The binder, an antibody Fv, covers a surface of β-strands and adjoining loops on an HPr family phosphocarrier protein from Pseudomonadota. All structures and changes in binding described here are computed, by a model that evaluates predicted interfaces, and none is measured.

Target sequence: MDTLKYLRTTSIVNRRGLHARAAAKLASLASGFKVCITVSANGVSAPANSIMSLMLLAAGPGDVIQFEGKGAEAERVIPLLVALVESGFEEDHEGVNRHGCEYH

Starting design: VH: QVQLQQSGDDLVKPGASVKLSCKASGYTFTDYNIDWIKQRPGQGLEWIGRINPYSGKTYYNEIFKGKATLTVDISSSTAYIQLSSLSSEDSAVYFCARRSRPSGSLAYWGQGTSVTVSS VL: DIQMTQSPASLSASVGETVTITCRTSGDYYADLAWYQQKQGKSPQLLVYNAKNLADGVPSRFSGSGSVTQYTLKISSLQPEDFGNYYCQHELLNRLTFGGGTKVEIK

The predicted pose of the binder on its target:
């Protein structure tokens, strides 16, 4: 059970999408944990810790994006990555609504 | 605040086409995808597809390819579904829906449009 | 290609009882699973997202839980307004799948 796979699907909410600064924030967050997370969009996959590879996903507003990882660290980290995406990478207050609920 | 207002019910003949609308209000239309769901009388929910209003990208359930065509009109904040070559199996209620924030779940639903294909 | 099996197809219960509805998936991963309530002639309403998070305005008597292949919706202390149909829903990149539904009837 220590290798369970976790998948979560969400959508890009900020006007600029997964551009260089957003990709840098995502990669920085992912790199803070000892886990391999794969990000998929538009038929392409990238490591969550690679800014250049993330930009090649070309994920724009409303595009469907999926996180995948294995193990307990993935279970803990993927929700954090999802929250970053859903906050619009903290760039666009008009395009982002945060949940008021506790998140673990 | 967020509302999805769907077009009125339709009675159509076999072999015809129909175009249903879903007018969005209370948010920036291009920020969220619109999903379409079919429900035949007394039956469960079937996902038809999704459209990204920003890019026009569409995603279809394979069984609806060739049957359903999803489009948007950004200037009117309206999503459309066109159903072609109608048969009795297409008689159903059609819903449009939008995710809450991008939590992966459909929190906002239109009221549904009933399509009846008469023989 | 993920199959979903929702059970039971129907159940009868009295006001005040606790009921449990189950959705099983053929996947080998934790899914972002949602639960919806639909009353006759109305649109579905979101109850639970992310398997266990209550949607805004949903009473605390509803709760979701789940593991890799099995997810449950629990309704504690059933109320008259809780009778209706319930659906689970799973999303895998670019596809949504609904369970077959569960009709909850008054006994």

Residues are numbered sequentially along each chain, not by an antibody scheme. In the starting design, the heavy chain meets the target loop Pro61–Asp63 through CDR-H1 and CDR-H2, while CDR-H3 reaches target Thr9. The light chain lays CDR-L1 along target Lys5–Arg8, partly through backbone hydrogen bonds, and rests CDR-L3 against target Thr9 and Gln66. Each mutant is made from the best design so far and compared with it.

Heavy-chain R99Q, in CDR-H3, is predicted to impair binding greatly and is not kept. The arginine hydrogen-bonds to the backbone of target Thr9, whereas the glutamine mutant cannot be placed on the target with confidence, so its contacts are unknown. Glutamine is shorter and neutral, which suggests that the reach or charge of arginine helps to seat this loop.

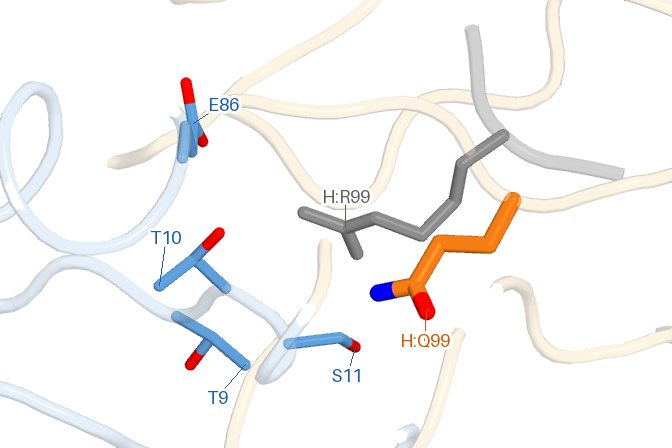
Heavy-chain R99Q laid onto the earlier design's pose, with the old side chain in gray, the new one in orange, and target Thr9, Thr10, Ser11 and Glu86 in blue. In every panel, a dashed line is a polar contact in that particular model; only those that persist from model to model count as bonds in the text.

Heavy-chain D31R, in CDR-H1, ranks better and becomes the best design so far. The aspartate only grazes target Ile12 and Val13, and the arginine makes no consistent contact. The differences appear in CDR-H3, where heavy-chain Pro102 now rests on target Ser11, and heavy-chain Ser103 lies against target Thr10 and hydrogen-bonds to Glu86. The benefit may therefore be indirect. Heavy-chain Arg99 loses its bond to target Thr9, so that bond alone is unlikely to explain the value of Arg99.

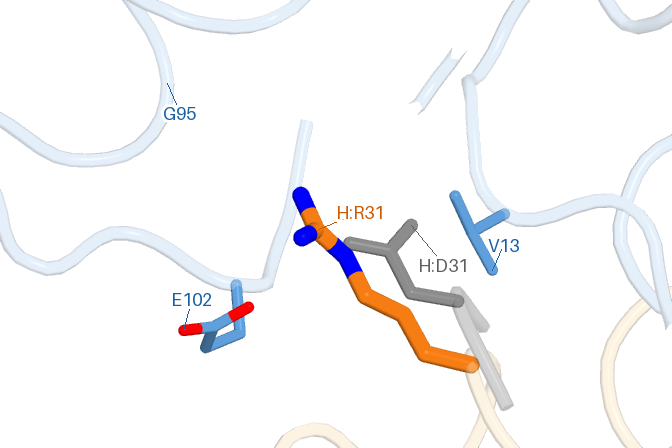
Heavy-chain D31R, with target Val13, Gly95 and Glu102.

With heavy-chain T28I/light-chain N50F, predicted binding is about the same, and neither change is retained. Heavy-chain position 28, in CDR-H1, has no lasting contact as either threonine or isoleucine. In CDR-L2, phenylalanine lies against target Arg8 just as asparagine does. An aromatic ring can stack favorably with arginine, but the pair shows no net benefit.

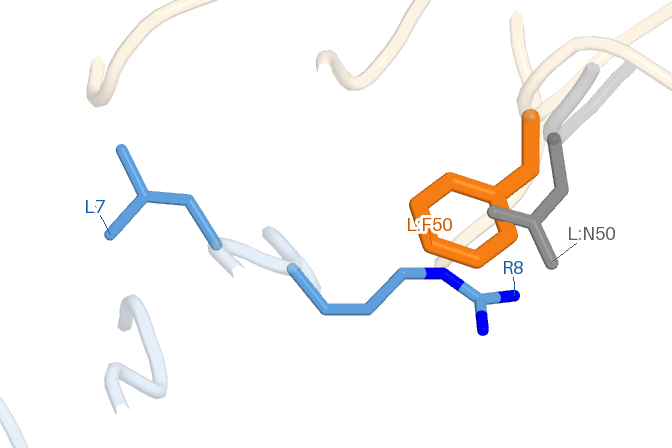
Light-chain N50F, with target Leu7 and Arg8.

Heavy-chain K57R, in CDR-H2, is expected to make little difference, and lysine stays. Both side chains hydrogen-bond to target Asn42 and form a salt bridge with target Asp63. Either long, positively charged residue appears to satisfy this site.

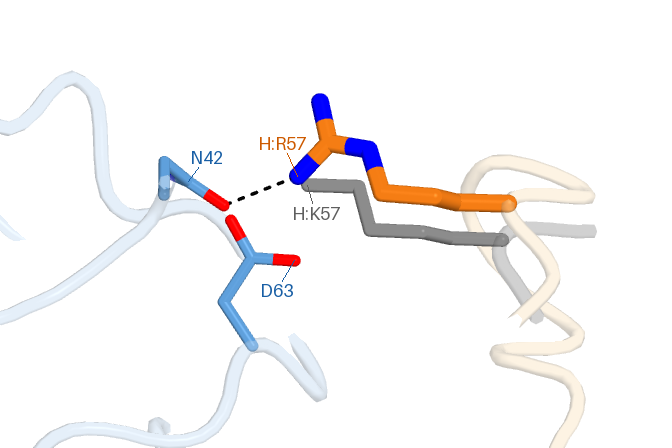
Heavy-chain K57R, with target Asn42 and Asp63.

Predicted binding is much weaker with heavy-chain R50M, also in CDR-H2, and the change is dropped. Arginine and methionine both just brush target Val64, so direct contact does not explain the loss. In CDR-H3, however, heavy-chain Pro102 leaves target Ser11 and Val13, heavy-chain Ser103 leaves target Thr10, and heavy-chain Arg101 takes over at Ser11. Arg50 may help to organize the neighboring binder loops in a way that a neutral side chain cannot.

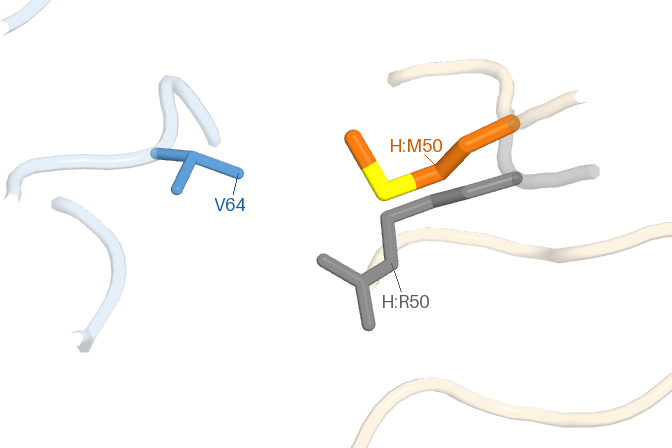
Heavy-chain R50M, with target Val64.

The mutant heavy-chain P102K/light-chain Y29E ranks worse and is set aside. In CDR-H3, the proline sits against target Ser11, Val13 and Glu86, while the lysine scarcely reaches Glu86. The adjacent heavy-chain Ser103 loses its hold on target Thr10 and Glu86. Heavy-chain Tyr32 gains contact with target Val13, and heavy-chain Arg31 meets target Arg15, bringing like charges together. In CDR-L1, glutamate keeps the tyrosine's contacts with target Lys5 and Leu7, though it offers less nonpolar surface. This mutant alone cannot show which change is responsible.

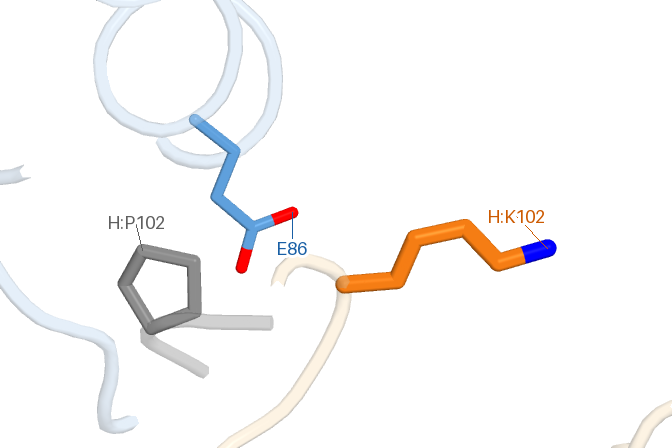
Heavy-chain P102K, with the old binder laid onto the new pose and target Glu86 drawn.

Light-chain E91Y, in CDR-L3, is expected to hurt, so glutamate remains. Both residues lie against target Thr9, but in the mutant light-chain Asn50 loses contact with target Arg8. The bulky ring adds no new interaction and may disturb the fit nearby.

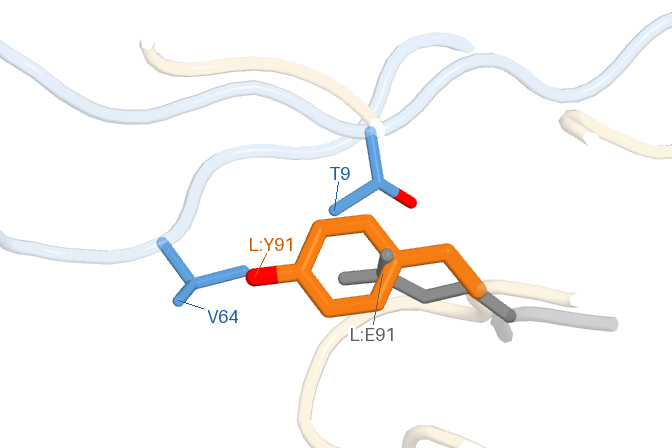
Light-chain E91Y, with target Thr9 and Val64.

Light-chain L93H, in the same loop, ranks about level with the best design so far and is not adopted. The backbone hydrogen bond to target Gln66 persists, while the leucine's packing against that residue gives way to a hydrogen bond from histidine. The exchange seems even, perhaps because a polar group must give up bonds to water to form the new one.

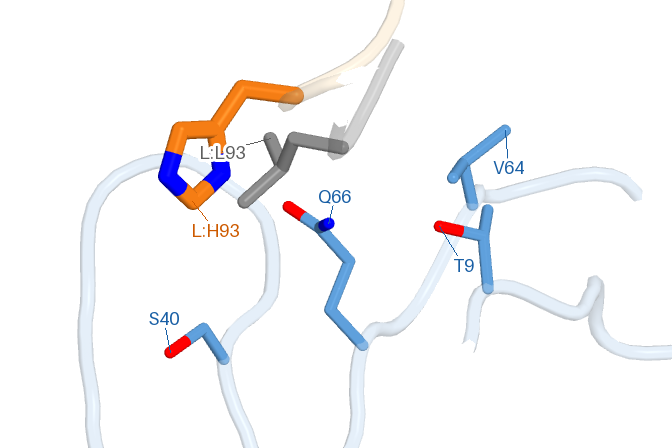
Light-chain L93H, with target Thr9, Ser40, Val64 and Gln66.

Heavy-chain R50N ranks far worse and is discarded. Although the arginine has only marginal contact with target Val64, the asparagine mutant yields no reliable binding geometry. Neither a long nonpolar residue nor a short polar one replaces it, consistent with a structural role for its charged guanidinium group.

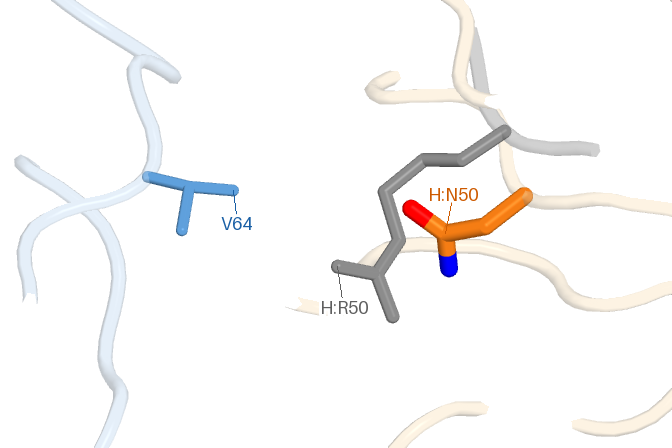
Heavy-chain R50N, with target Val64.

Heavy-chain S103G, in CDR-H3, is predicted to improve binding and is carried forward. Serine hydrogen-bonds to target Arg8 and Glu86 and touches Thr10. Glycine gives up the side-chain interactions, keeps a backbone bond to Glu86 and adds another to Thr10. Nearby, heavy-chain Pro102 trades packing against target Ser11 for a backbone hydrogen bond, and heavy-chain Arg101 settles against target Glu86. Target Arg8 loses contact with light-chain Asn50 but bonds to the backbone of light-chain Tyr30. The small, flexible glycine probably lets the loop backbone fit the target more closely.

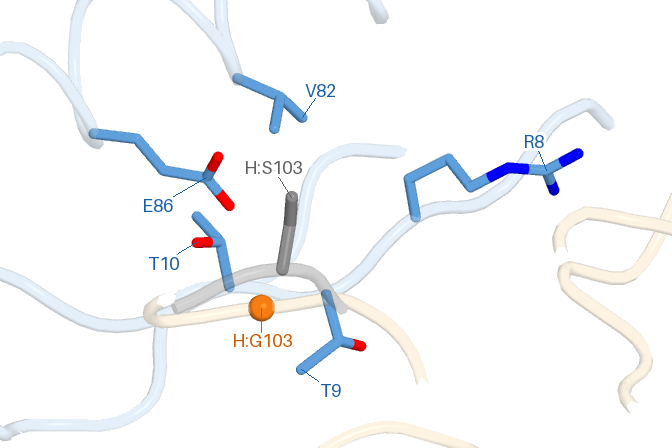
Heavy-chain S103G, with target Arg8, Thr9, Thr10, Val82 and Glu86.

With light-chain Y29I, in CDR-L1, predicted binding is weaker, and tyrosine is retained. The ring lies across target Lys5 and Leu7, whereas isoleucine finds no stable contact. Light-chain Tyr30 takes up packing against both but loses its backbone bond to Lys5, and the salt bridge from light-chain Asp28 to Lys5 also disappears. A shorter, β-branched side chain seems less able to hold this loop along the target.

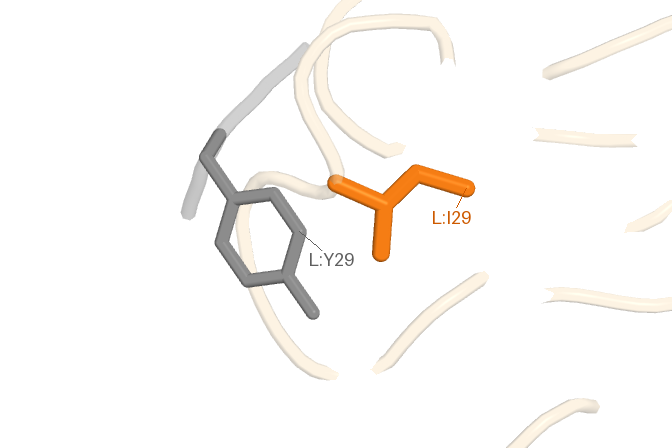
Light-chain Y29I, with the old binder laid onto the new pose and no target residue near enough to be drawn.

Heavy-chain P102K, made alone, ranks better and joins the best design so far. The proline's backbone bond to target Ser11 and its packing against Val13 and Glu86 are replaced by a glancing contact with Glu86. Heavy-chain Arg101 also loses its salt bridge to target Glu86, and heavy-chain Gly103 its bond to target Thr10. The compensation appears to come from CDR-H1, where heavy-chain Arg31 lies along target Arg15 and forms a salt bridge with Asp92, and heavy-chain Tyr32 meets target Val13. This casts suspicion on light-chain Y29E in the earlier pair, although that mutant also lacks heavy-chain Gly103.

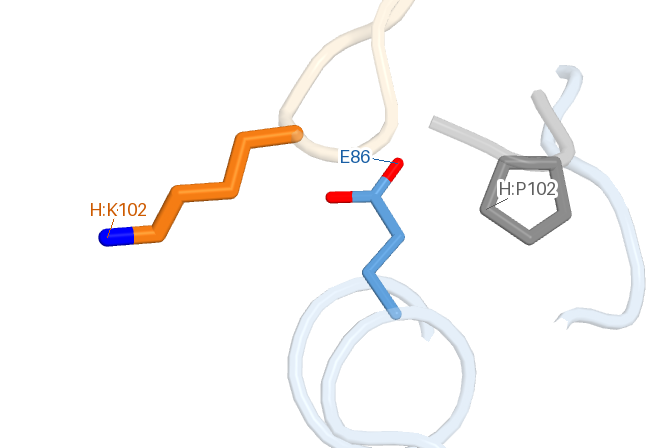
Heavy-chain P102K beside target Glu86, with the old binder laid onto the new pose.

Heavy-chain N33S/light-chain A31G is expected to help, and both changes are kept. In CDR-H1, serine preserves the asparagine's hydrogen bond to the backbone of target Gly62. In CDR-L1, alanine skims target Leu7, and glycine lightly touches Tyr6, Leu7 and Arg8. New backbone-to-backbone bonds join heavy-chain Arg31 to target Gly62 and light-chain Asp28 to target Lys5, while light-chain Tyr29 reaches target Glu68. Smaller residues may let both loops draw closer, but the contributions of the two changes cannot be separated.

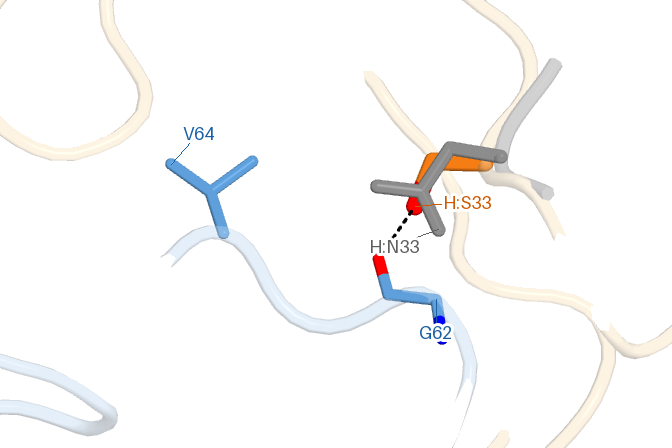
Heavy-chain N33S, with target Gly62 and Val64.

Light-chain N50R leaves predicted binding essentially unchanged and is not taken up. Like asparagine, arginine rests against target Arg8, and it adds a hydrogen bond to the backbone of target Thr9 and a salt bridge with Glu86. Light-chain Tyr29 also gains a hydrogen bond to target Glu68. The cost of placing a positive charge beside Arg8 may cancel these gains.

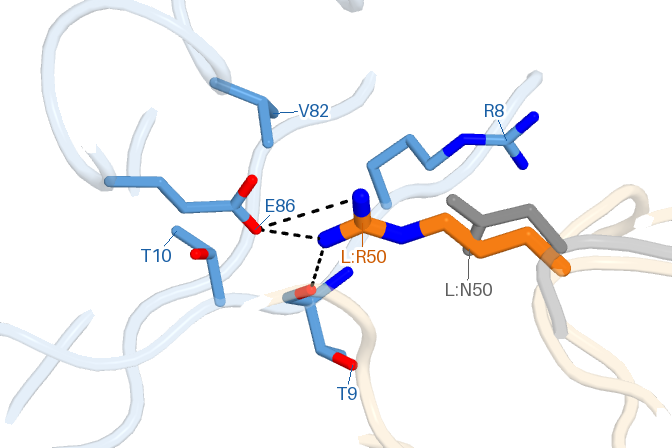
Light-chain N50R, with target Arg8, Thr9, Thr10, Val82 and Glu86.

Heavy-chain S33Y/light-chain N94Q is predicted to impair binding severely and is rejected. Tyrosine replaces the serine's hydrogen bond to target Gly62 with packing across Gly62, Asp63 and Val64. In CDR-L3, glutamine keeps the asparagine's contact with target Val64 and adds a bond to its backbone. Although CDR-H3 gains hydrogen bonds to target Thr9, CDR-H1 loses much of its hold: heavy-chain Arg31 parts from target Gly62 and Asp92 and sits near the like charge of Arg15, and heavy-chain Tyr32 leaves target Val13. The large ring plausibly wedges this loop away, though the glutamine may share the blame.

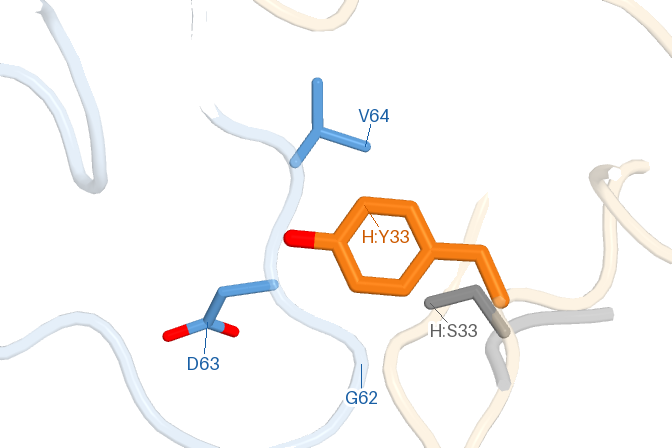
Heavy-chain S33Y, with target Gly62, Asp63 and Val64.

The best design overall carries heavy-chain D31R/N33S/P102K/S103G and light-chain A31G. It ranks far better than the starting design, and its interface is predicted with confidence.

Final design: VH: QVQLQQSGDDLVKPGASVKLSCKASGYTFTRYSIDWIKQRPGQGLEWIGRINPYSGKTYYNEIFKGKATLTVDISSSTAYIQLSSLSSEDSAVYFCARRSRKGGSLAYWGQGTSVTVSS VL: DIQMTQSPASLSASVGETVTITCRTSGDYYGDLAWYQQKQGKSPQLLVYNAKNLADGVPSRFSGSGSVTQYTLKISSLQPEDFGNYYCQHELLNRLTFGGGTKVEIK

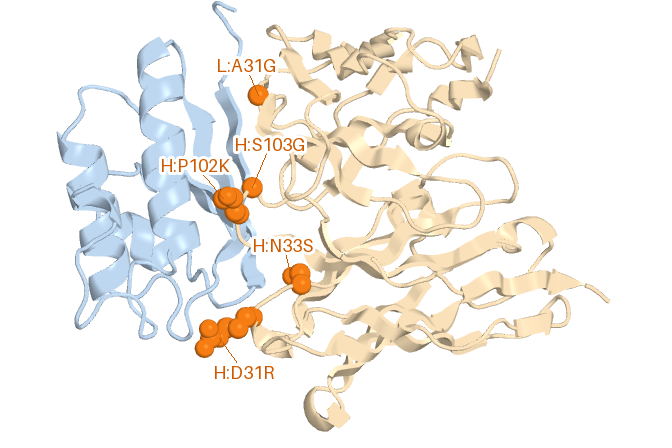
The whole final complex, with the target in pale blue, the binder in pale orange and the side chains that differ from the start as orange spheres.

Against this target, the predictions favor a binder whose loops lie close enough to hydrogen-bond with exposed backbone. The target loop Pro61–Asp63 is held by a small polar residue at heavy-chain position 33, by heavy-chain Asn52 and Tyr54, and by lysine or arginine at heavy-chain position 57. Heavy-chain Arg31 and Tyr32 extend the interface to target Val13, Arg15 and Asp92. In CDR-H3, glycine is favored at position 103, facing target Glu86, and with that glycine present, lysine is preferred to proline at 102. Along the target's N-terminal stretch, the predictions favor tyrosine at light-chain position 29, with light-chain Tyr30 pairing backbone to backbone and light-chain Asp32 and Glu91 meeting target Thr9.

The predictions argue against replacing heavy-chain Arg50 or Arg99, however modest their direct contacts look, and against a bulky ring at light-chain position 91 or, less certainly, heavy-chain position 33. Light-chain positions 50 and 93 appear tolerant, but extra polar contacts there bring no predicted gain.